Mutational analysis of a nanobody designed against a Planctomycetaceae acylphosphatase

The target was an acylphosphatase from a Planctomycetaceae bacterium, with the sequence: MRSIPSMCEPELNSLAREVSYFGHVQGVGFRWTTSRIARRHDVVGNVRNEPDGTVTLRVQGPSAVVQAFLDEIASTMSGYITRVETKGIAFQDDLAGFRIIR

The starting binder was a 123-residue nanobody, with the sequence: QVQLVETGGGLVQAGGSLRLSCVASGGNFRLEAVGWFRQAPGKERDFVAGIDWDDDDEYYQDSVKGRFTISRDNAKNTVYLQMNSLKPEDTAVYYCKAFITLYDKDGDPGDVWGRGTLVTVSS

Here is the predicted structure of the unmutated complex.
Amino acid sequence: MRSIPSMCEPELNSLAREVSYFGHVQGVGFRWTTSRIARRHDVVGNVRNEPDGTVTLRVQGPSAVVQAFLDEIASTMSGYITRVETKGIAFQDDLAGFRIIR
Amino acid sequence: QVQLVETGGGLVQAGGSLRLSCVASGGNFRLEAVGWFRQAPGKERDFVAGIDWDDDDEYYQDSVKGRFTISRDNAKNTVYLQMNSLKPEDTAVYYCKAFITLYDKDGDPGDVWGRGTLVTVSS
Repeated sequence: MRSIPSMCEPELNSLAREVSYFGHVQGVGFRWTTSRIARRHDVVGNVRNEPDGTVTLRVQGPSAVVQAFLDEIASTMSGYITRVETKGIAFQDDLAGFRIIR
Repeated sequence: QVQLVETGGGLVQAGGSLRLSCVASGGNFRLEAVGWFRQAPGKERDFVAGIDWDDDDEYYQDSVKGRFTISRDNAKNTVYLQMNSLKPEDTAVYYCKAFITLYDKDGDPGDVWGRGTLVTVSS
């Protein structure tokens, strides 16, 4: 249960994640759909197809926003995703926008 | 209310060409992106191509690169899919999907699917 939100320190509420999506995730518009969802949230990063058939997402932003973004991807693409792996990565100050790579 | 209407489907021989149109109308809105998807009987709906409205970036599934071209006409709120060198495996119902901003709803985001147009490619 959250008490009063502490939004005066944005650096404490920001995070960066690398997410790997497994399943029938290539060829179904995963990267394009993810980029459109990203524009609805205040996040930056990129998404790409991997040679092994997975999709890799790198995303950063305010913690609650990144979580809402990831939740919307999971909900939207649930029929295609069989497994998700998430790890923390270093926050990059110089990232701008959200891009599809390759 | 915003509607997408696909036209241009039909029967064509392998090696032939078709041009699909997707026209958005109804209400006060802005297109943010439009994509084409297709669904063959018994299969999931697959991505074909997409176009972003602001930066004009185009995206293609690998199986259609070099054969299909997505394009748009801003004045008509219309997106086209030019399909060349058609193969029997391109047979499907083709749907357009739009991501929109609804000015009638204080700029709320929306997404809309069309009803589909059948493309049949025979040998």

Residues are numbered sequentially along each chain, without an antibody numbering scheme. The site centred on a helical face of the target bearing Trp32, Thr33, Arg36, Arg39 and Arg40, with the loop residues His24, Gly27, Val28 and Gly29 nearby. At the outset, the binder's Ala33, Phe37, Phe47, Tyr59 and Phe99 surrounded the target's Trp32, its Asp52 paired with Arg36 and Arg39, and its CDR3 loop lay against Arg40. All structures and outcomes described here were computed rather than measured, and real binding may differ. Each trial was made on the current lead, the best design up to that point, and compared with it.

The first trial changed the binder's tryptophan 53 to leucine, at a CDR2 position with no consistent target contact. The swap gave a stronger predicted binder, which became the current lead. Leu53 also stayed clear of the target, but the binder's Glu32 gained salt bridges to Arg36 and Arg40, and Asp52 packed against Arg36. A backbone hydrogen bond from the binder's Arg45 to the target's Tyr80 was lost. The benefit was probably indirect, with the smaller side chain letting the neighbouring loops settle against the arginines.

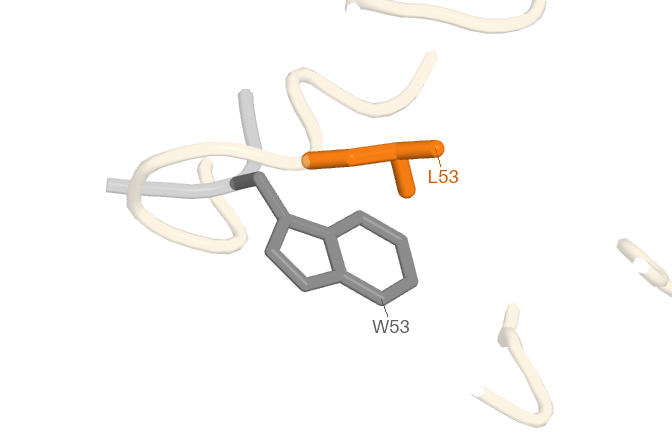
Tryptophan 53 to leucine, with the old side chain in gray and the new in orange; target residues, blue in these close-ups, are too distant to appear here. Only one of the repeated predictions is pictured each time, with dashes for its possible hydrogen bonds; the text counts only contacts that most of the models share.

The second trial combined glutamate 32 to leucine, glycine 50 to arginine and phenylalanine 99 to tyrosine. In the binder, Glu32 had paired with Arg36 and Arg40, Gly50 had grazed the target's Trp32, and Phe99 in CDR3 had packed against Trp32, Thr33, Arg36 and Arg40. This variant was predicted to perform far worse than the current lead. It could not be placed reliably on the target. Removing an acid and adding a bulky cation would plausibly suit this basic surface poorly, although no single mutation could be blamed.

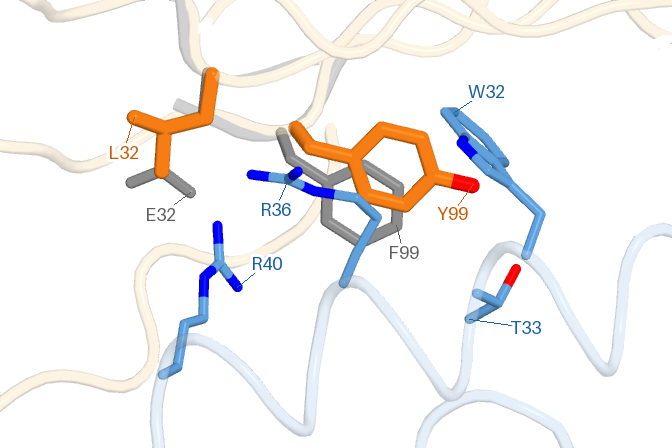
Phenylalanine 99 to tyrosine and glutamate 32 to leucine, overlaid on the earlier design's pose beside the target's Trp32, Thr33, Arg36 and Arg40.

The third trial changed aspartate 54 to tyrosine, at a CDR2 position that had formed salt bridges with the target's Arg36 and Arg39. After this mutation, the binder was predicted to bind more loosely. Tyr54 only brushed those arginines. Elsewhere, the binder's Glu32 and the backbone of its Ile100 lost their bonds to Arg40, and Asp52 stopped packing on Arg36. A neutral ring apparently could not replace the charge pairing of a carboxylate.

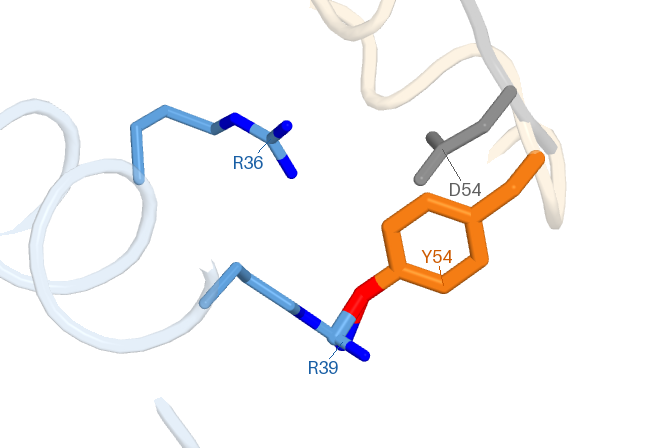
Aspartate 54 to tyrosine, beside the target's Arg36 and Arg39.

The fourth trial combined glycine 50 to aspartate, aspartate 52 to asparagine and phenylalanine 99 to tyrosine. Gly50 and Phe99 both bordered the target's Trp32, while Asp52 had hydrogen-bonded to it and paired with Arg36 and Arg39. Predicted binding moved sharply downward, and no dependable pose emerged. Asparagine preserves the shape of aspartate without its charge, and a side chain at position 50 may have crowded the tryptophan. These effects could not be separated from that of the tyrosine.

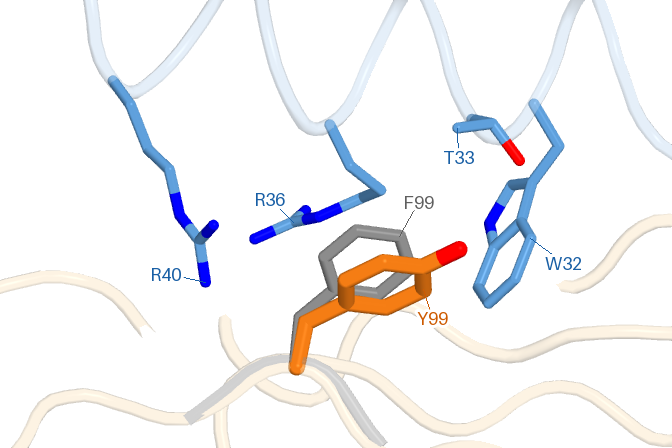
Phenylalanine 99 to tyrosine, superimposed on the earlier design's pose with the target's Trp32, Thr33, Arg36 and Arg40.

The fifth trial changed the binder's isoleucine 100 to glutamine, a CDR3 residue whose backbone had hydrogen-bonded to the target's Arg40. In the prediction, the binder bearing this mutation underperformed the current lead by a wide margin. Gln100 made no lasting contact, and the binder's Glu32 and Gly110 also lost their bonds to Arg40, although Asp111 gained a salt bridge to it. Since glutamine offers the same backbone, the branched hydrophobic side chain had probably helped to hold the loop in shape.

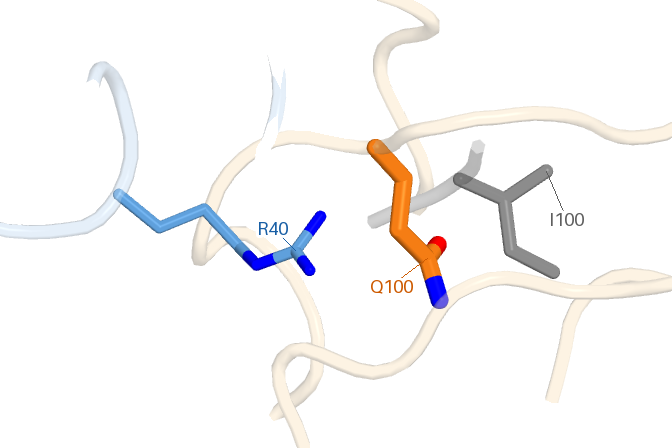
The binder's isoleucine 100 to glutamine, near the target's Arg40.

The sixth trial changed phenylalanine 99 to asparagine, replacing the ring that lay against the target's Trp32, Thr33, Arg36 and Arg40. One would expect this variant, from the modelling, to bind much more weakly than the current lead. Asn99 packed only against Arg36, and the binder shifted on the target. Its Glu32 left Arg36 and Arg40 for Arg39, and Asp52 lost the hydrogen bond to Trp32. The phenyl ring seemed to anchor the pose through a broad nonpolar surface that a small amide could not supply.

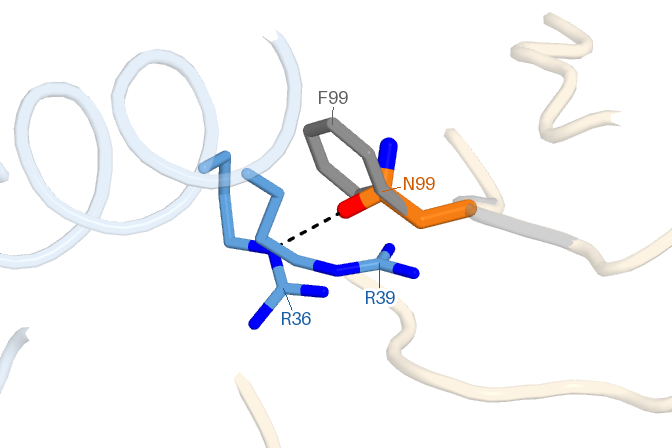
Phenylalanine 99 to asparagine, with the old binder overlaid on the new pose and the target's Arg36 and Arg39 drawn.

The seventh trial combined glutamate 32 to threonine, aspartate 52 to glutamate and aspartate 55 to glutamine. Glu32 had paired with the target's Arg36 and Arg40, Asp52 with Arg36 and Arg39, and Asp55 with Arg39. These swaps left a far weaker predicted binder. Thr32 merely skimmed Arg36, Gln55 lost contact, and Glu52 kept its bonds to Trp32 and Arg36 but not to Arg39. The binder's Asp54 also released Arg39, and backbone hydrogen bonds from its Phe47 to Gly27 and its Ile100 to Arg40 disappeared. Leaving Arg39 without its acidic partners was a likely cost of the combination.

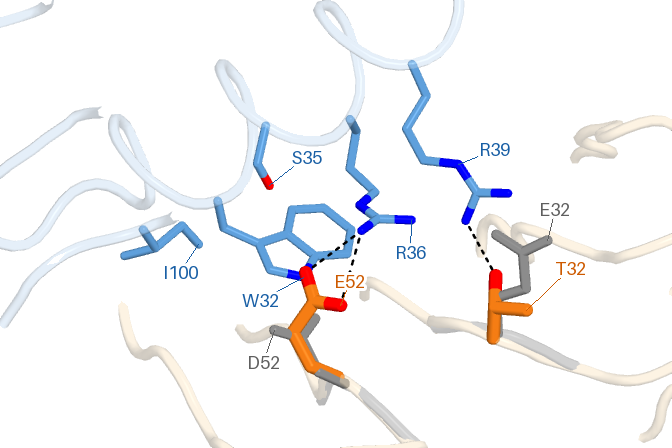
Aspartate 52 to glutamate and glutamate 32 to threonine, with the old binder overlaid on the new pose near the target's Trp32, Ser35, Arg36, Arg39 and Ile100.

The eighth trial changed only aspartate 52 to tryptophan, at the CDR2 position linking the target's Trp32, Arg36 and Arg39. This variant was computed to perform far worse than the current lead, and it yielded no trustworthy pose. The indole removed the charge and added considerable bulk. Together with the asparagine and glutamate variants, both confounded by other mutations, this suggested a need for a side chain that is both short and acidic.

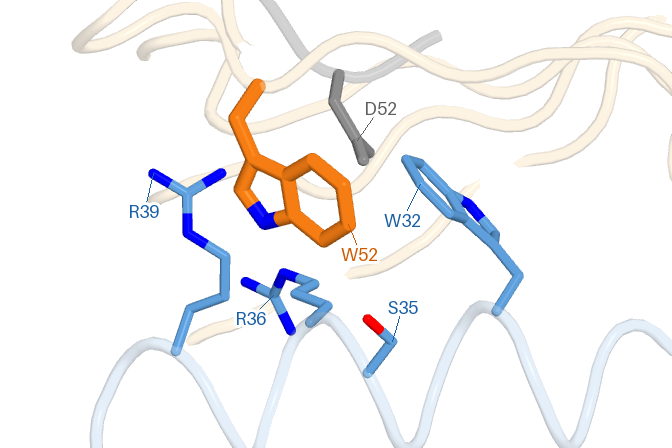
Aspartate 52 to tryptophan, with the target's Trp32, Ser35, Arg36 and Arg39.

The ninth trial changed proline 109 to tyrosine, a CDR3 residue that had rested against the target's Arg40. After this mutation, the binder was predicted to bind more tightly, and it became the current lead. Tyr109 still packed on Arg40, and the binder's Asp111 gained a salt bridge to that residue. Glu32 lost its pairings with Arg36 and Arg40, and the binder's Ile100 lost its backbone bond, so these contacts appeared dispensable. An aromatic face can interact favorably with a guanidinium group, which may explain the gain.

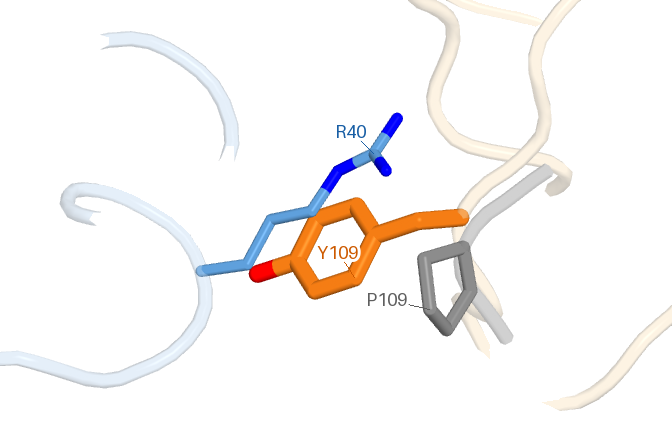
Proline 109 to tyrosine, beside the target's Arg40.

The tenth trial changed glycine 110 to threonine, in the CDR3 segment whose backbone had hydrogen-bonded to the target's Arg40. The direction of predicted binding was downward. Thr110 retained only a glancing contact with Arg40, while the binder's Asp54 lost Arg36, Asp55 lost Arg39 and Phe99 drew away from Thr33. Glycine probably allowed a close approach or backbone conformation that a residue with a side chain could not match.

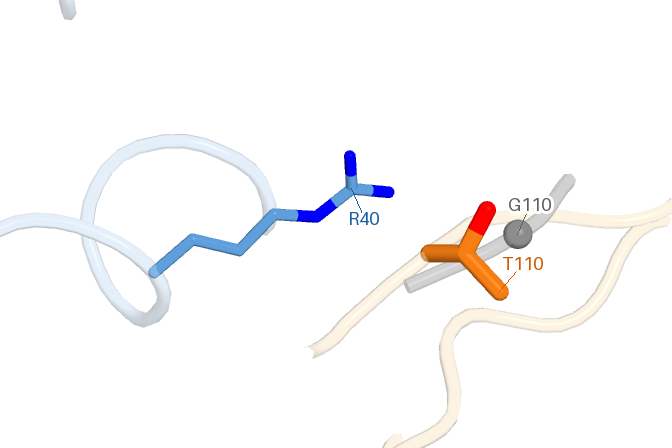
Glycine 110 to threonine, beside the target's Arg40.

The eleventh trial changed the binder's glutamate 32 to aspartate, a CDR1 residue that by then only grazed the target's Arg36. The binder bearing this mutation outperformed the current lead in the prediction and replaced it. Asp32 touched Arg36 just as lightly. The negative charge was retained, but the contacts did not explain the improvement.

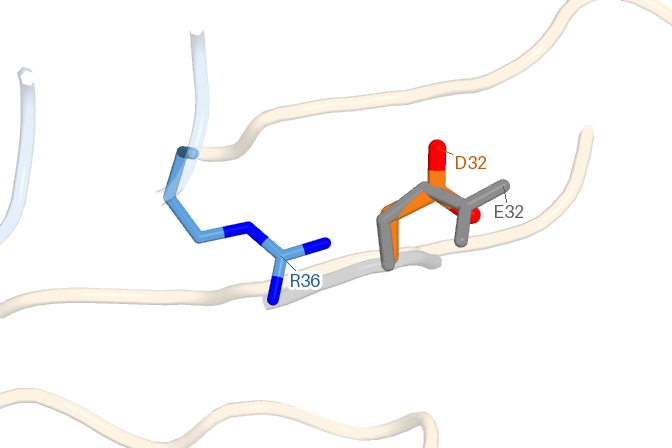
The binder's glutamate 32 to aspartate, near the target's Arg36.

The twelfth trial combined phenylalanine 99 to tyrosine, glycine 110 to glutamate and aspartate 111 to proline, all in CDR3. Phe99 had packed on the target's Trp32, Thr33 and Arg36, while Gly110 and Asp111 had held Arg40 by a backbone hydrogen bond and a salt bridge, respectively. One would expect this variant to bind far more weakly than the current lead. Tyr99 lost Thr33, and Glu110 and Pro111 scarcely reached Arg40. The binder's Glu44 also stopped packing on His24, and Asp52 on Arg36. The loosened hold on Arg40 was a plausible cause, though the individual contributions remained unresolved.

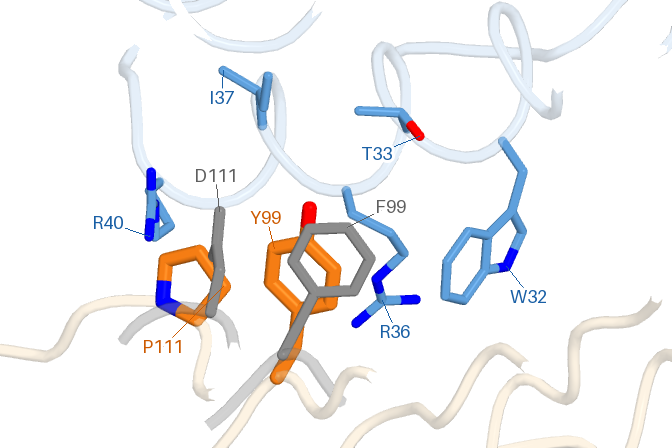
Phenylalanine 99 to tyrosine and aspartate 111 to proline, with the target's Trp32, Thr33, Arg36, Ile37 and Arg40.

The thirteenth trial changed tyrosine 109 to arginine, replacing the ring that lay on the target's Arg40. The swap produced a weaker predicted binder. Arg109 still packed there and added a hydrogen bond to the Arg40 backbone, and the binder's Phe99 regained contact with Arg40. These additions apparently did not compensate for losing the aromatic face and bringing like charges together.

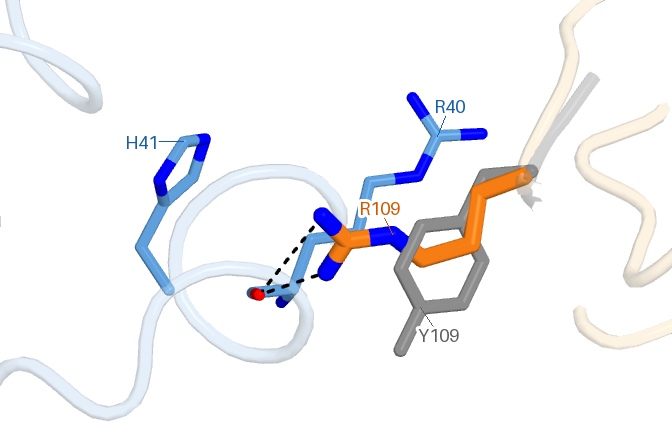
Tyrosine 109 to arginine, with the target's Arg40 and His41.

The fourteenth trial changed the binder's isoleucine 100 to valine, at a position now only in slight contact with the target's Arg40. This variant was predicted to perform about on par with the current lead, which was retained. Val100 made the same marginal contact. Unlike glutamine, valine is branched and hydrophobic, consistent with a role in supporting the loop.

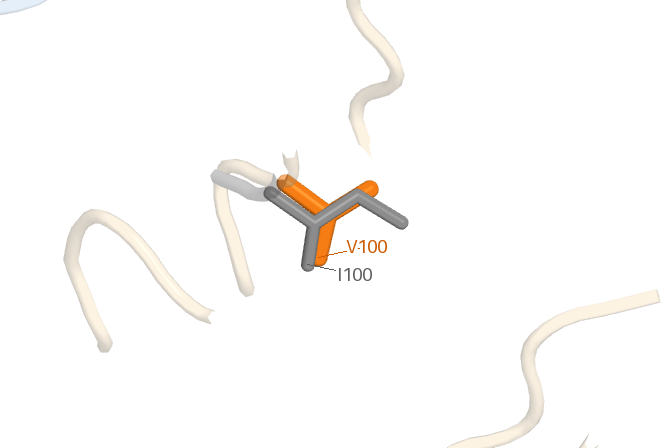
The binder's isoleucine 100 to valine, with no target residue near enough to be drawn.

The fifteenth trial changed tyrosine 109 to glutamine, again at the position lying against the target's Arg40. After this mutation, the binder was expected to bind more loosely. Gln109 and Phe99 both packed on Arg40, but the binder's Asp111 lost its salt bridge. Because proline, arginine and glutamine all touched Arg40 yet fared worse than tyrosine, the ring itself seemed to matter.

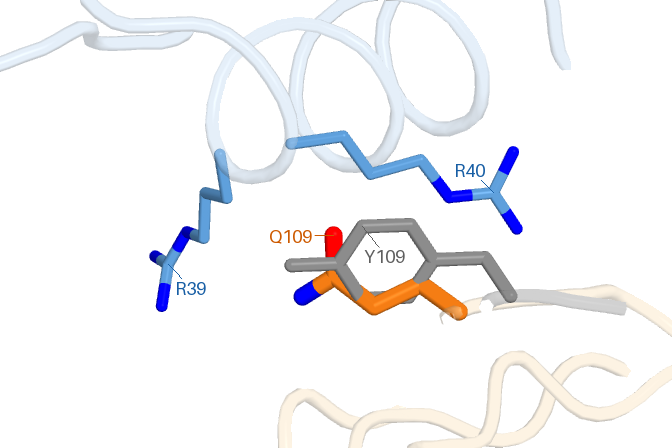
Tyrosine 109 to glutamine, with the target's Arg39 and Arg40.

The sixteenth trial combined isoleucine 51 to tyrosine, tyrosine 103 to leucine and aspartate 108 to arginine. Ile51 in CDR2 had lightly touched the target's Trp32, and the other two, both in CDR3, had made no persistent contact. Predicted binding moved upward, and the variant became the current lead. Tyr51 remained marginal, and Leu103 and Arg108 stayed off the target. The contacts offered no explanation, and no single mutation could be credited.

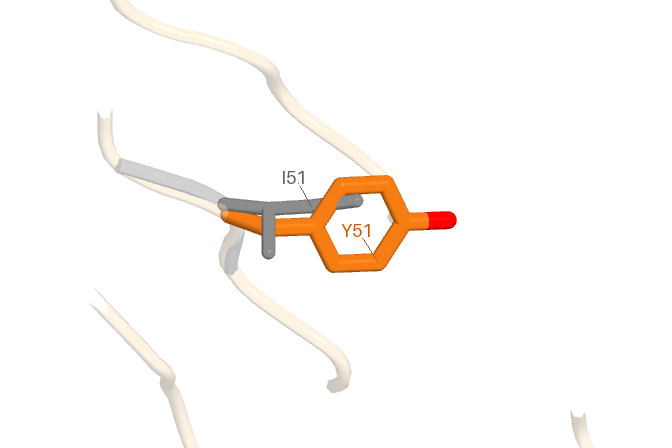
Isoleucine 51 to tyrosine, with no target residue close enough to appear.

This design was the best overall, with a confidently modelled interface and far better predicted binding than the start. It carried forward Asp32, Tyr51, Leu53, Leu103, Arg108 and Tyr109, giving the sequence: QVQLVETGGGLVQAGGSLRLSCVASGGNFRLDAVGWFRQAPGKERDFVAGYDLDDDDEYYQDSVKGRFTISRDNAKNTVYLQMNSLKPEDTAVYYCKAFITLLDKDGRYGDVWGRGTLVTVSS

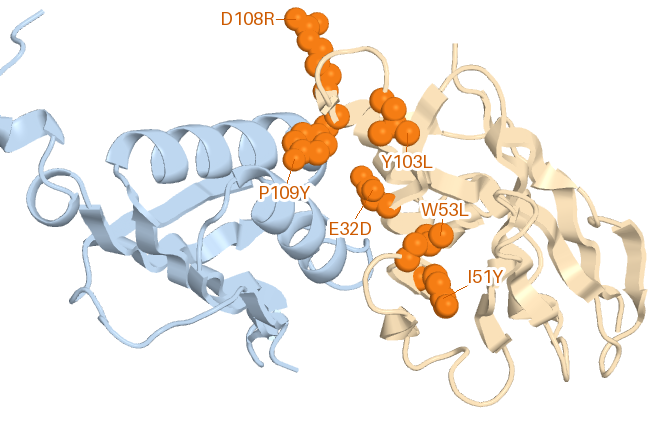
The final complex, with the target in pale blue, the binder in pale orange and the side chains that differ from the start as orange spheres.

Overall, the predictions favored a binder that enclosed the target's Trp32 in nonpolar side chains and met its arginines with acids. The binder's Phe99 appeared central to that enclosure, supported by Ala33, Phe37, Phe47 and Tyr59, which were never varied. Short carboxylates at binder positions 52 and 54 suited Arg36 and Arg39, with Asp55 adding to the hold on Arg39. Arg40 was best served by an aromatic ring at 109, glycine at 110 and aspartate at 111, although Asp111 also lay near the like charge of the target's Glu72. Isoleucine or valine suited binder position 100, and aspartate was preferred to glutamate at 32. The predictions argued against replacing the CDR2 acids with neutral or bulky residues, placing small or flexible polar residues at 99 or 100, and giving up Gly110 or the ring at 109. Tyrosine at 99 and side chains at 50 also warranted caution, although they were tested only in combinations.